An arginine in one of the target's strands stood out at this site: it offered a positive charge among mostly greasy neighbours, and the starting binder met it with both an acid and its own backbone. The target was a YciI family protein from Hyphomicrobiales, and the binder was a minibinder of 82 residues. None of these binders was made or tested in a laboratory; structures and binding outcomes alike are computed.

Target sequence (possibly one domain of the protein): MLFAVLLQDDPERLHLREGHRDEHLAYVAAQGGRIIAVGALRPQPEDEPQGALWLVHADTKEAAQALVEGDPFFKLGLRRSVYIFHWRKGVWSEPFARCMSTIDGETNT

Starting binder: SELDDVYYIELTLKDKNGKVKRIVIDEFYILNKDFDFDDFDFDDDDGSAAGAIADIIAAVVLAVNKEFADNLESYEIKIYKK

A model of the two together, with the target as the first chain:
Amino acid sequence: MLFAVLLQDDPERLHLREGHRDEHLAYVAAQGGRIIAVGALRPQPEDEPQGALWLVHADTKEAAQALVEGDPFFKLGLRRSVYIFHWRKGVWSEPFARCMSTIDGETNT
Amino acid sequence: SELDDVYYIELTLKDKNGKVKRIVIDEFYILNKDFDFDDFDFDDDDGSAAGAIADIIAAVVLAVNKEFADNLESYEIKIYKK
Repeated sequence: MLFAVLLQDDPERLHLREGHRDEHLAYVAAQGGRIIAVGALRPQPEDEPQGALWLVHADTKEAAQALVEGDPFFKLGLRRSVYIFHWRKGVWSEPFARCMSTIDGETNT
Repeated sequence: SELDDVYYIELTLKDKNGKVKRIVIDEFYILNKDFDFDDFDFDDDDGSAAGAIADIIAAVVLAVNKEFADNLESYEIKIYKK
């Protein structure tokens, strides 16, 4: 199953990104290809990173959640919220968002 | 030995009222270059992992921006390799 993971950071803890970046990158690279891609989210182009987007190949949503929880950034409390969307295959048509009607999201607050 | 390909991705959303939202995904690493996106019926025009990833990114951003999703006129994705 393919999951998209949207991560929002605690604005009071953004310093953890710089102090632990290498540990974070080593973790995501070591998951046997289950974490397909990762990137830092900027809410506006001029902003510093304040979140992340991951693509995850996992058997279940719970397995995708476990990959998030194993991350040094998660363990250190950087992440304020986690949304996990199950991406379903489909033809993208107008409006693009109609193809997304089957995506589920959860928030950990 | 390390992550070789790093991308900068800019998504621009425009709604029917002329409202524009720009979002950046920076330091974007493809960690599994062998992942088969063909099972997910992405647009053939790109045919690449980058194009499939761009479509997923746009879909996620729209999923959390319902007003834009309901009124979307256009979107544009720019991908730059660093």

That arginine is the target's Arg42. In the starting design, binder Asp26 formed a salt bridge with it, and binder Glu27 formed another with the target's Arg21. Binder strands 2 and 3 paired through backbone hydrogen bonds with the target's Ile36, Val38, Ala40 and Arg42. Binder helix 1 and a phenylalanine-rich loop covered a greasy patch that included the target's Leu2, Leu53, Leu55, Phe85 and Trp87. The starting design was the first lead, and each variant was built on the current lead, which was replaced only by a variant predicted to bind better.

Owing to Asp39Glu and Leu62Ala, the complex was predicted to weaken, and the lead stayed. Residue 39, in a loop, had no steady target contact with either acid. Leu62, on helix 1, had rested against the target's Phe96, and alanine still reached it. The smaller side chain probably covered less greasy surface there, though the two edits were not separated.

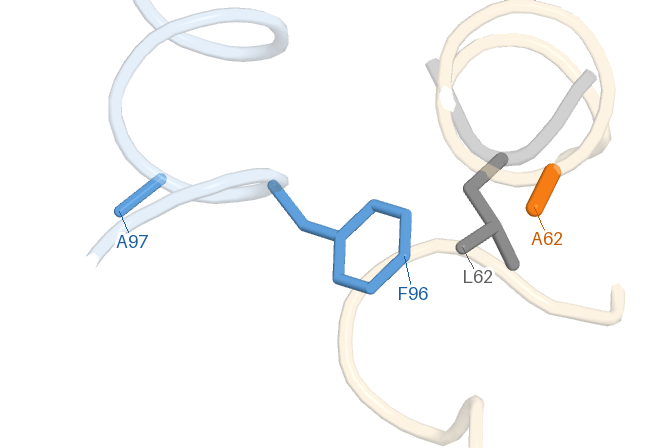
Leu62Ala near the target's Phe96 and Ala97, with the old side chain in gray, the new one in orange and the target's residues in blue. Each close-up shows one of several predicted models, with close polar atoms joined by dashes; a bond that most other predictions lack is treated as absent in the text.

Against the target, the form with Val24Tyr, Phe35Trp and Ala58Ile was predicted to perform far worse than the current lead, so it was dropped. On strand 2, Tyr24 kept the backbone hydrogen bond to the target's Arg42 and spread onto Pro43 and Gln44. In the loop, Trp35 added a hydrogen bond to the target's His57. Residue 58 touched nothing steadily before or after. The contacts mostly grew, so they do not explain the predicted loss.

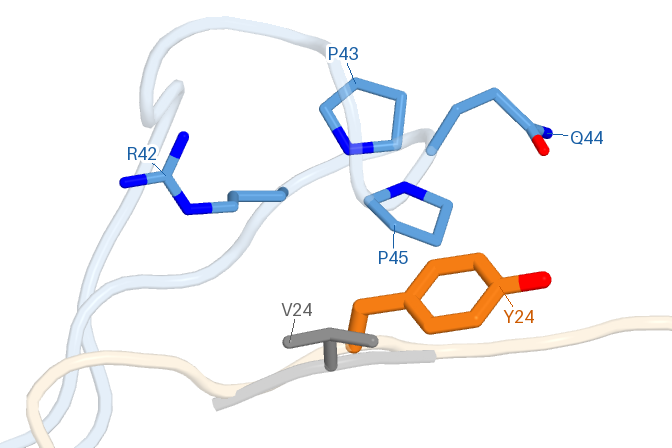
Val24Tyr beside the target's Arg42, Pro43, Gln44 and Pro45.

The next variant carried Arg22Phe, Ile30Leu and Ile56Leu, and its binding was predicted to be far weaker than that of the current lead, which remained in place. On strand 2, Arg22 had lain against the target's Pro45; Phe22 moved to Gln44, a polar neighbour that probably suits a greasy ring less well. Leu30 kept the slight touch on the target's Ile36 and Ala37, and Leu56 kept Leu55 and Trp87. Which edit did the harm is unknown.

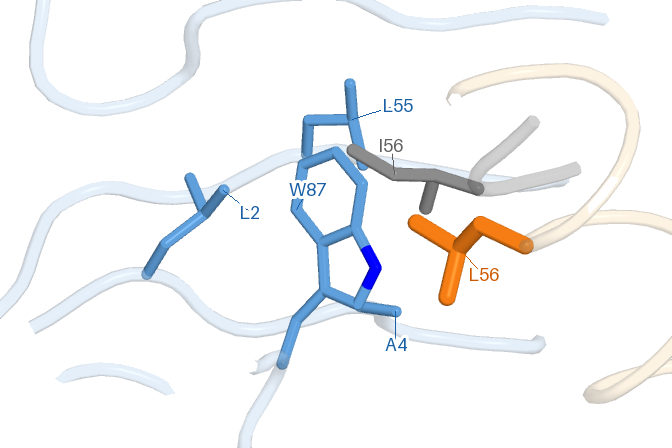
Ile56Leu on helix 1, facing the target's Leu2, Ala4, Leu55 and Trp87.

Model output for Arg22Lys, Phe35Tyr and Phe42Trp: essentially unaltered binding to the target, so the lead was kept. Lys22 held the same place against the target's Pro45 with the same charge. Tyr35 stayed on the target's Leu2, Ile36 and His57 and gained a hydrogen bond to His57. Trp42, in the loop, left the target's Trp87 for Ser93 and Phe96 as the modelled pose shifted. Aromatic character was preserved at both loop positions, which may be why little changed.

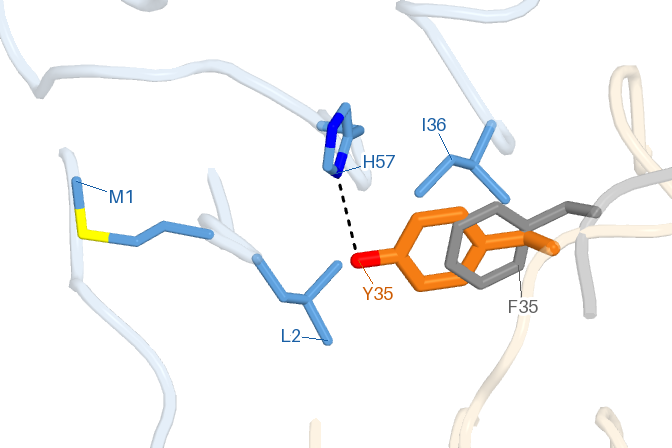
Phe35Tyr next to the target's Met1, Leu2, Ile36 and His57.

With Phe40Arg, Ala69Gly and Tyr75Trp, the variant's affinity for the target was estimated to be far lower than that of the current lead, and it was not carried forward. Phe40 had sat in the loop against the target's Leu2 and Trp87, while residues 69 and 75 had no steady target contact. The model could not place this variant reliably, so its new contacts cannot be read. A charged arginine in a greasy spot is a plausible cause, but the other edits could also have contributed.

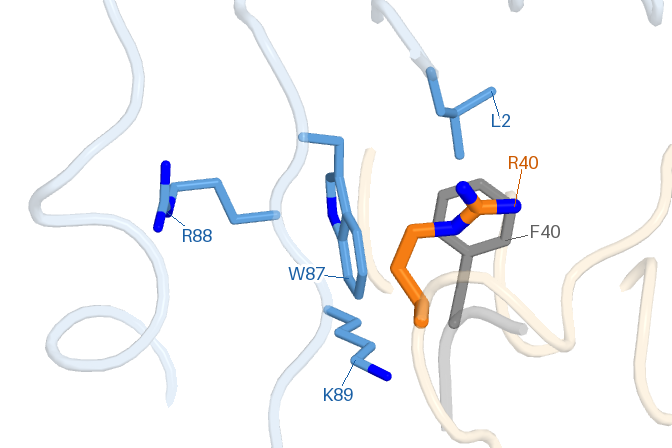
Phe40Arg, with the variant laid onto the earlier design's pose, near the target's Leu2, Trp87, Arg88 and Lys89.

In the event of Glu10Arg, Asp26Glu and Glu27Arg, affinity for the target would probably decrease sharply, and the lead was unchanged. Glu10 had only grazed the target's Pro45. Asp26 and Glu27 had held the salt bridges to the target's Arg42 and Arg21. Arg27 would set like charges against each other at Arg21, a likely part of the problem. Asp26Glu kept the charge on a longer side chain, but no trustworthy pose emerged to show where it went.

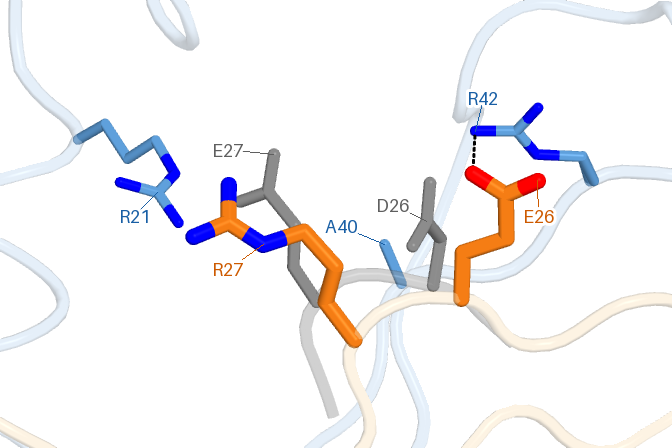
Asp26Glu and Glu27Arg near the target's Arg21, Ala40 and Arg42.

Owing to Leu3Trp and Ala58Phe, the complex was predicted to stay about as strong as before, and the lead stood. Trp3, in a loop near the start of the binder, found no steady target contact, just as Leu3 had not. Phe58, on helix 1, only brushed the target's Phe96. Tyr29 lost its hydrogen bond to the target's Arg21, yet the predicted strength held; the contacts do not say why.

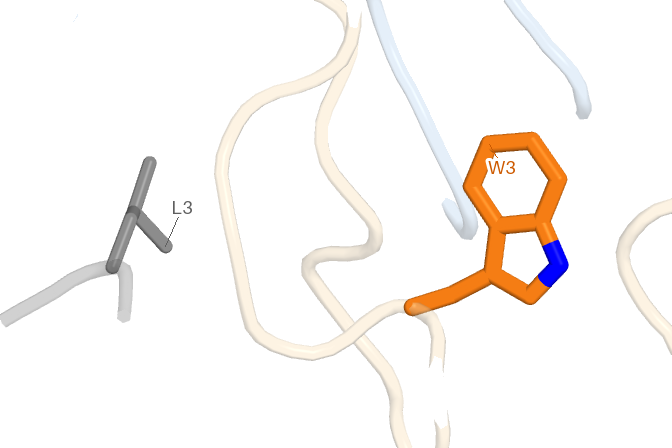
Leu3Trp, with the old binder laid onto the new pose and no target residue close enough to be drawn.

Against the target, the form with Arg22Thr, Phe28Leu and Phe35Tyr was predicted to perform better than the current lead, and it became the new one. Thr22 still lay against the target's Pro45. Leu28, on strand 3, touched Ala37, Val38 and Gly39 more lightly than Phe28 had. Tyr35 again kept its greasy neighbours and gained the hydrogen bond to the target's His57. That added polar contact may have helped, but the three edits came together and none can claim the gain.

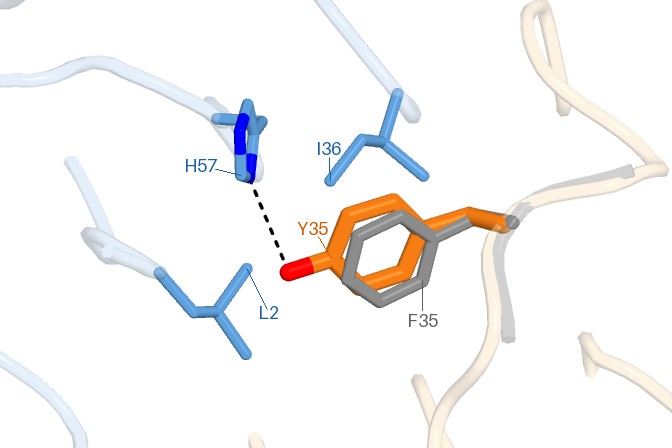
Phe35Tyr beside the target's Leu2, Ile36 and His57.

The variant with Asp26Phe, Ile56Leu and Ala69Leu came next, and its binding was predicted to be far weaker than that of the current lead, so it was set aside. Phe26 removed the negative charge that had paired with the target's Arg42, probably a serious loss. Ile56 had covered the target's Leu55 and Trp87, while Ala69 had no steady contact. The modelled pose was again too uncertain to show what replaced these contacts.

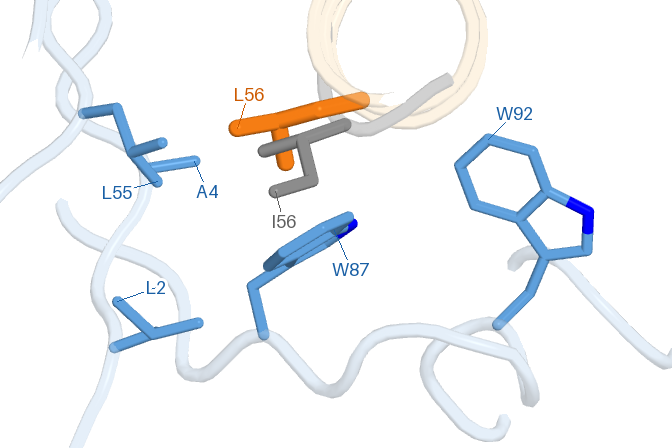
Ile56Leu near the target's Leu2, Ala4, Leu55, Trp87 and Trp92.

Model output for Leu3Phe, Ile25Leu and Ala58Leu: improved binding to the target, and all three edits were carried forward. Phe3 settled against the target's Leu25 and Ala29, where Leu3 had made no steady contact. Leu25 of the binder, on strand 2, kept the target's Gly39 and Leu41 and added Leu53. Leu58 made no steady contact. The extra greasy contact from residues 3 and 25 probably helped, though their shares are unknown.

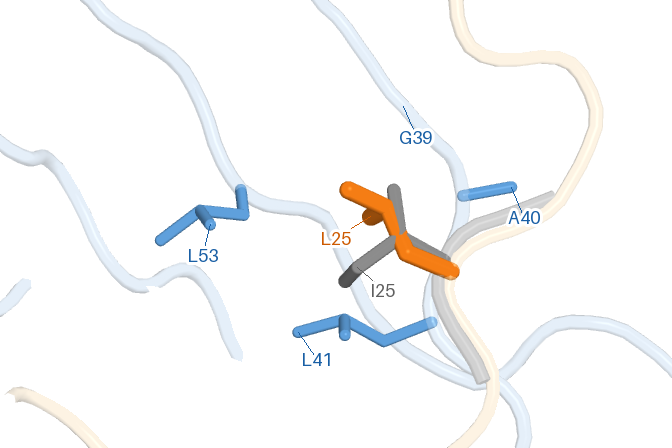
Ile25Leu facing the target's Gly39, Ala40, Leu41 and Leu53.

With Glu10Val, Val24Ser and Ile30Met, the variant's affinity for the target was estimated to be far lower than that of the current lead, which was retained. Ser24 kept the backbone hydrogen bond to the target's Arg42 but covered only Pro45, no longer Arg42's side chain. Val10 still just grazed Pro45, and Met30 sat more firmly on Ala37. Phe3 also lost its hold on the target's Leu25 and Ala29. Serine's small, polar side chain may have contributed to the predicted drop.

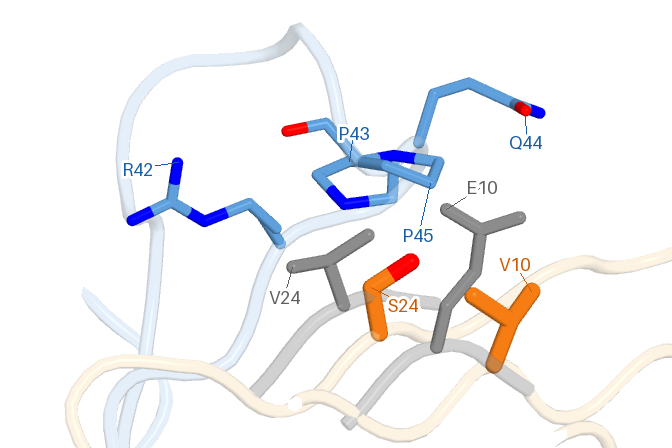
Val24Ser and Glu10Val near the target's Arg42, Pro43, Gln44 and Pro45.

In the event of Glu2Pro and Ile57Leu, affinity for the target would probably increase, and this variant became the current lead. Pro2 gave up the contact Glu2 had made with the target's Ala29. Leu57, on helix 1, stayed against the target's Leu53, as Ile57 had. One contact was lost and the other kept, so the contacts do not account for the predicted gain.

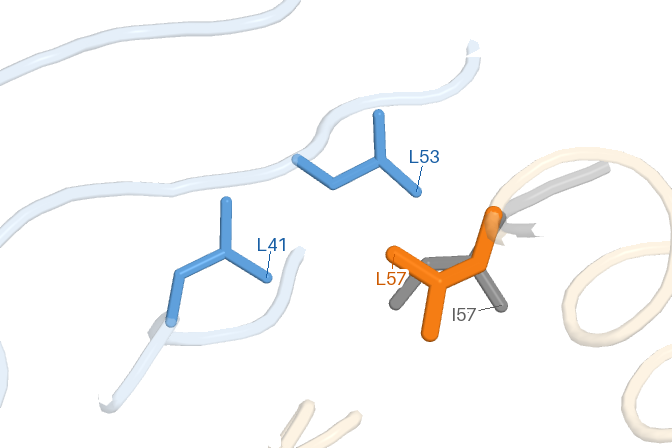
Ile57Leu next to the target's Leu41 and Leu53.

Owing to Val20Thr, Ala59Gly and Phe68Leu, the complex was predicted to remain about as strong as before, and the lead was kept. Residues 20 and 68 had no steady target contact in either form. Gly59, on helix 1, touched the target's Trp87 more lightly than Ala59 had. New contacts from neighbouring helix residues, such as Leu62 on the target's Phe96, may have made up for it.

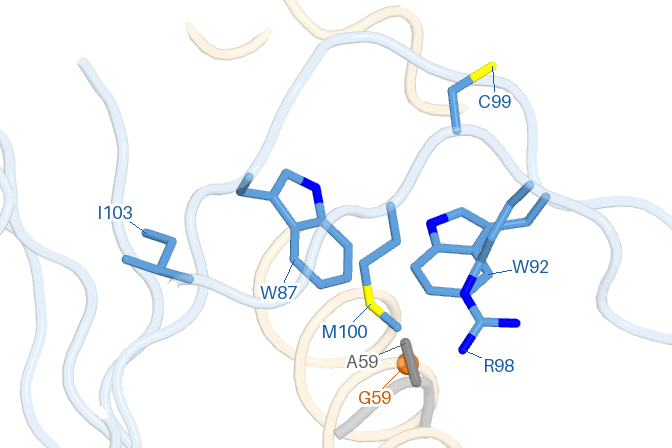
Ala59Gly near the target's Trp87, Trp92, Arg98, Cys99, Met100 and Ile103.

Against the target, the form with Asp38Gly, Phe40Tyr and Phe42Tyr was predicted to perform on a par with the current lead, so nothing was carried forward. Tyr40 held the target's Trp87, left Leu2, reached Lys89 and formed a hydrogen bond to the backbone of Arg88. Residues 38 and 42 had no steady contact before or after. The pose shifted, but an aromatic ring still covered Trp87, which may be why the prediction held.

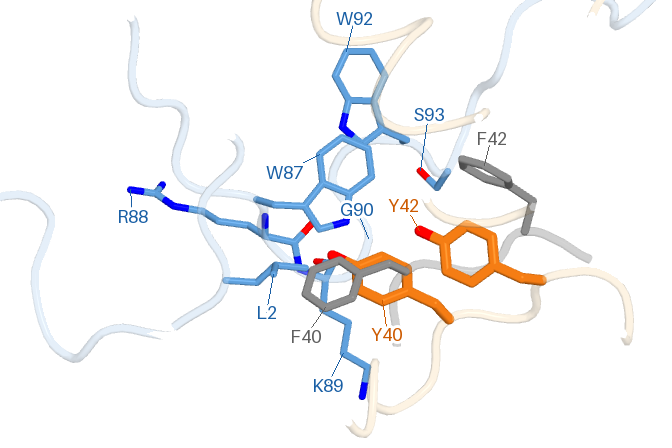
Phe40Tyr and Phe42Tyr around the target's Leu2, Trp87, Arg88, Lys89, Gly90, Trp92 and Ser93.

The following variant combined Asp5Glu, Thr22Arg and Phe40Tyr, and its binding was predicted to be on par with that of the current lead, which stayed. Glu5 kept the charge at a position without steady contact. Arg22 returned to the target's Pro45, where Thr22 had also lain. Tyr40 kept both Leu2 and Trp87 and added Lys89. Every interface contact at the edited positions survived, in line with the unchanged prediction.

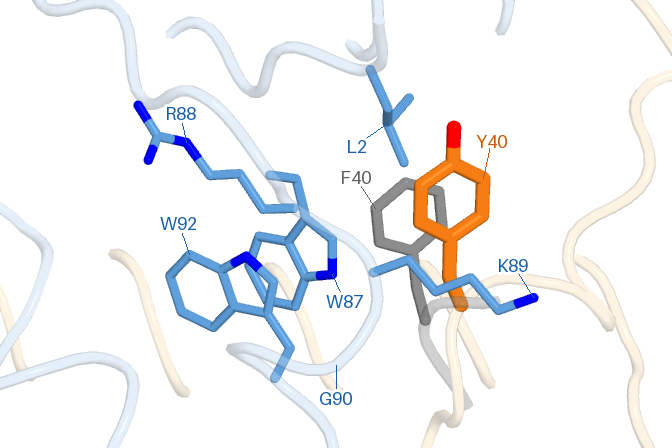
Phe40Tyr beside the target's Leu2, Trp87, Arg88, Lys89, Gly90 and Trp92.

Model output for Asp38Gly and Glu76Ser: unaltered binding to the target, and the lead did not change. Residue 38, in a loop, and residue 76, on strand 4, had no steady target contact in either form. Losing two negative charges away from the interface probably mattered little.

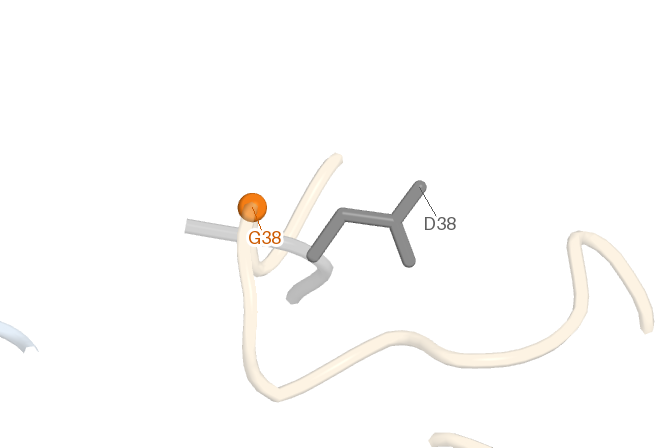
Asp38Gly, with no target residue close enough to be drawn.

With Asp26Gly, Leu28Ala and Phe40Tyr, the variant's affinity for the target was estimated to be lower than that of the current lead, so it was not adopted. Gly26 kept the backbone hydrogen bond to the target's Ala40 but lost the salt bridge to Arg42. Ala28 touched Val38 and Gly39 only lightly, and Tyr40 kept Leu2 and Trp87. Glu27's salt bridge to the target's Arg21 vanished too. The lost charge pairing is a likely cause, though the edits were not tested apart.

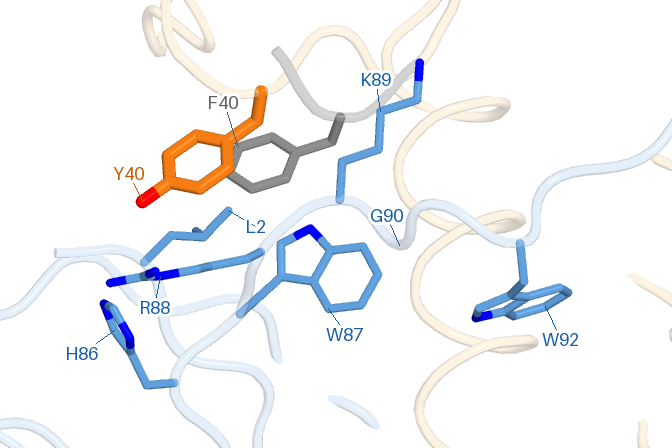
Phe40Tyr near the target's Leu2, His86, Trp87, Arg88, Lys89, Gly90 and Trp92.

The overall best was therefore the variant that introduced Glu2Pro and Ile57Leu, on top of Arg22Thr, Phe28Leu, Phe35Tyr, Leu3Phe, Ile25Leu and Ala58Leu. Its binding was predicted to be far better than that of the starting design.

Best design: SPFDDVYYIELTLKDKNGKVKTIVLDELYILNKDYDFDDFDFDDDDGSAAGAIADILLAVVLAVNKEFADNLESYEIKIYKK

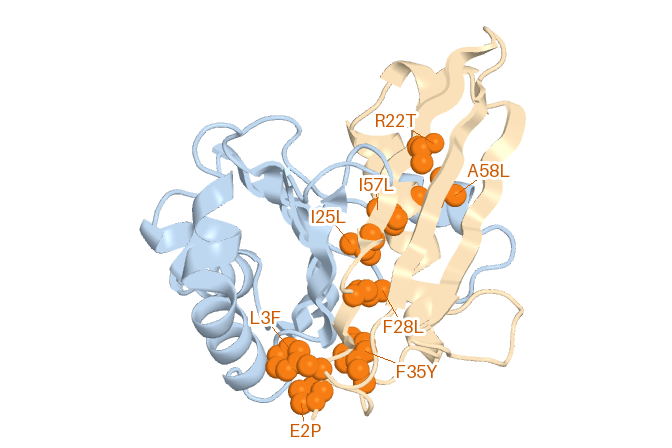
The whole complex, with the target in pale blue, the binder in pale orange and the side chains that differ from the start as orange spheres.

For this target, the predictions favor a binder that answers charge with charge and covers the greasy patch around it. Position 26 wants aspartate, facing the target's Arg42: glutamate, phenylalanine and glycine each appeared only in variants predicted to be weaker, always alongside other edits. Position 27 is best kept acidic, facing Arg21. Position 24 favors valine, since both tyrosine and serine came with large predicted losses.

Position 40 wants an aromatic ring over Trp87. Tyrosine could stand in for phenylalanine, while arginine came with a large predicted loss. At position 35, tyrosine can cover Leu2 and Ile36 while bonding to His57; tryptophan made similar contacts in a variant that fared far worse. Position 22, against Pro45, accepted threonine, lysine or arginine, but phenylalanine there is a risk.

Leucine at 25 and 57 suits the greasy surface at Leu53, and phenylalanine at 3 can reach Leu25 and Ala29. Isoleucine is the safer choice at 56, because leucine featured twice in variants with large predicted losses, though never alone. Changes at 38 and 76, away from the target, did little. Above all, the predictions warn against removing the acids that face the target's arginines or placing a charge over its greasy patch.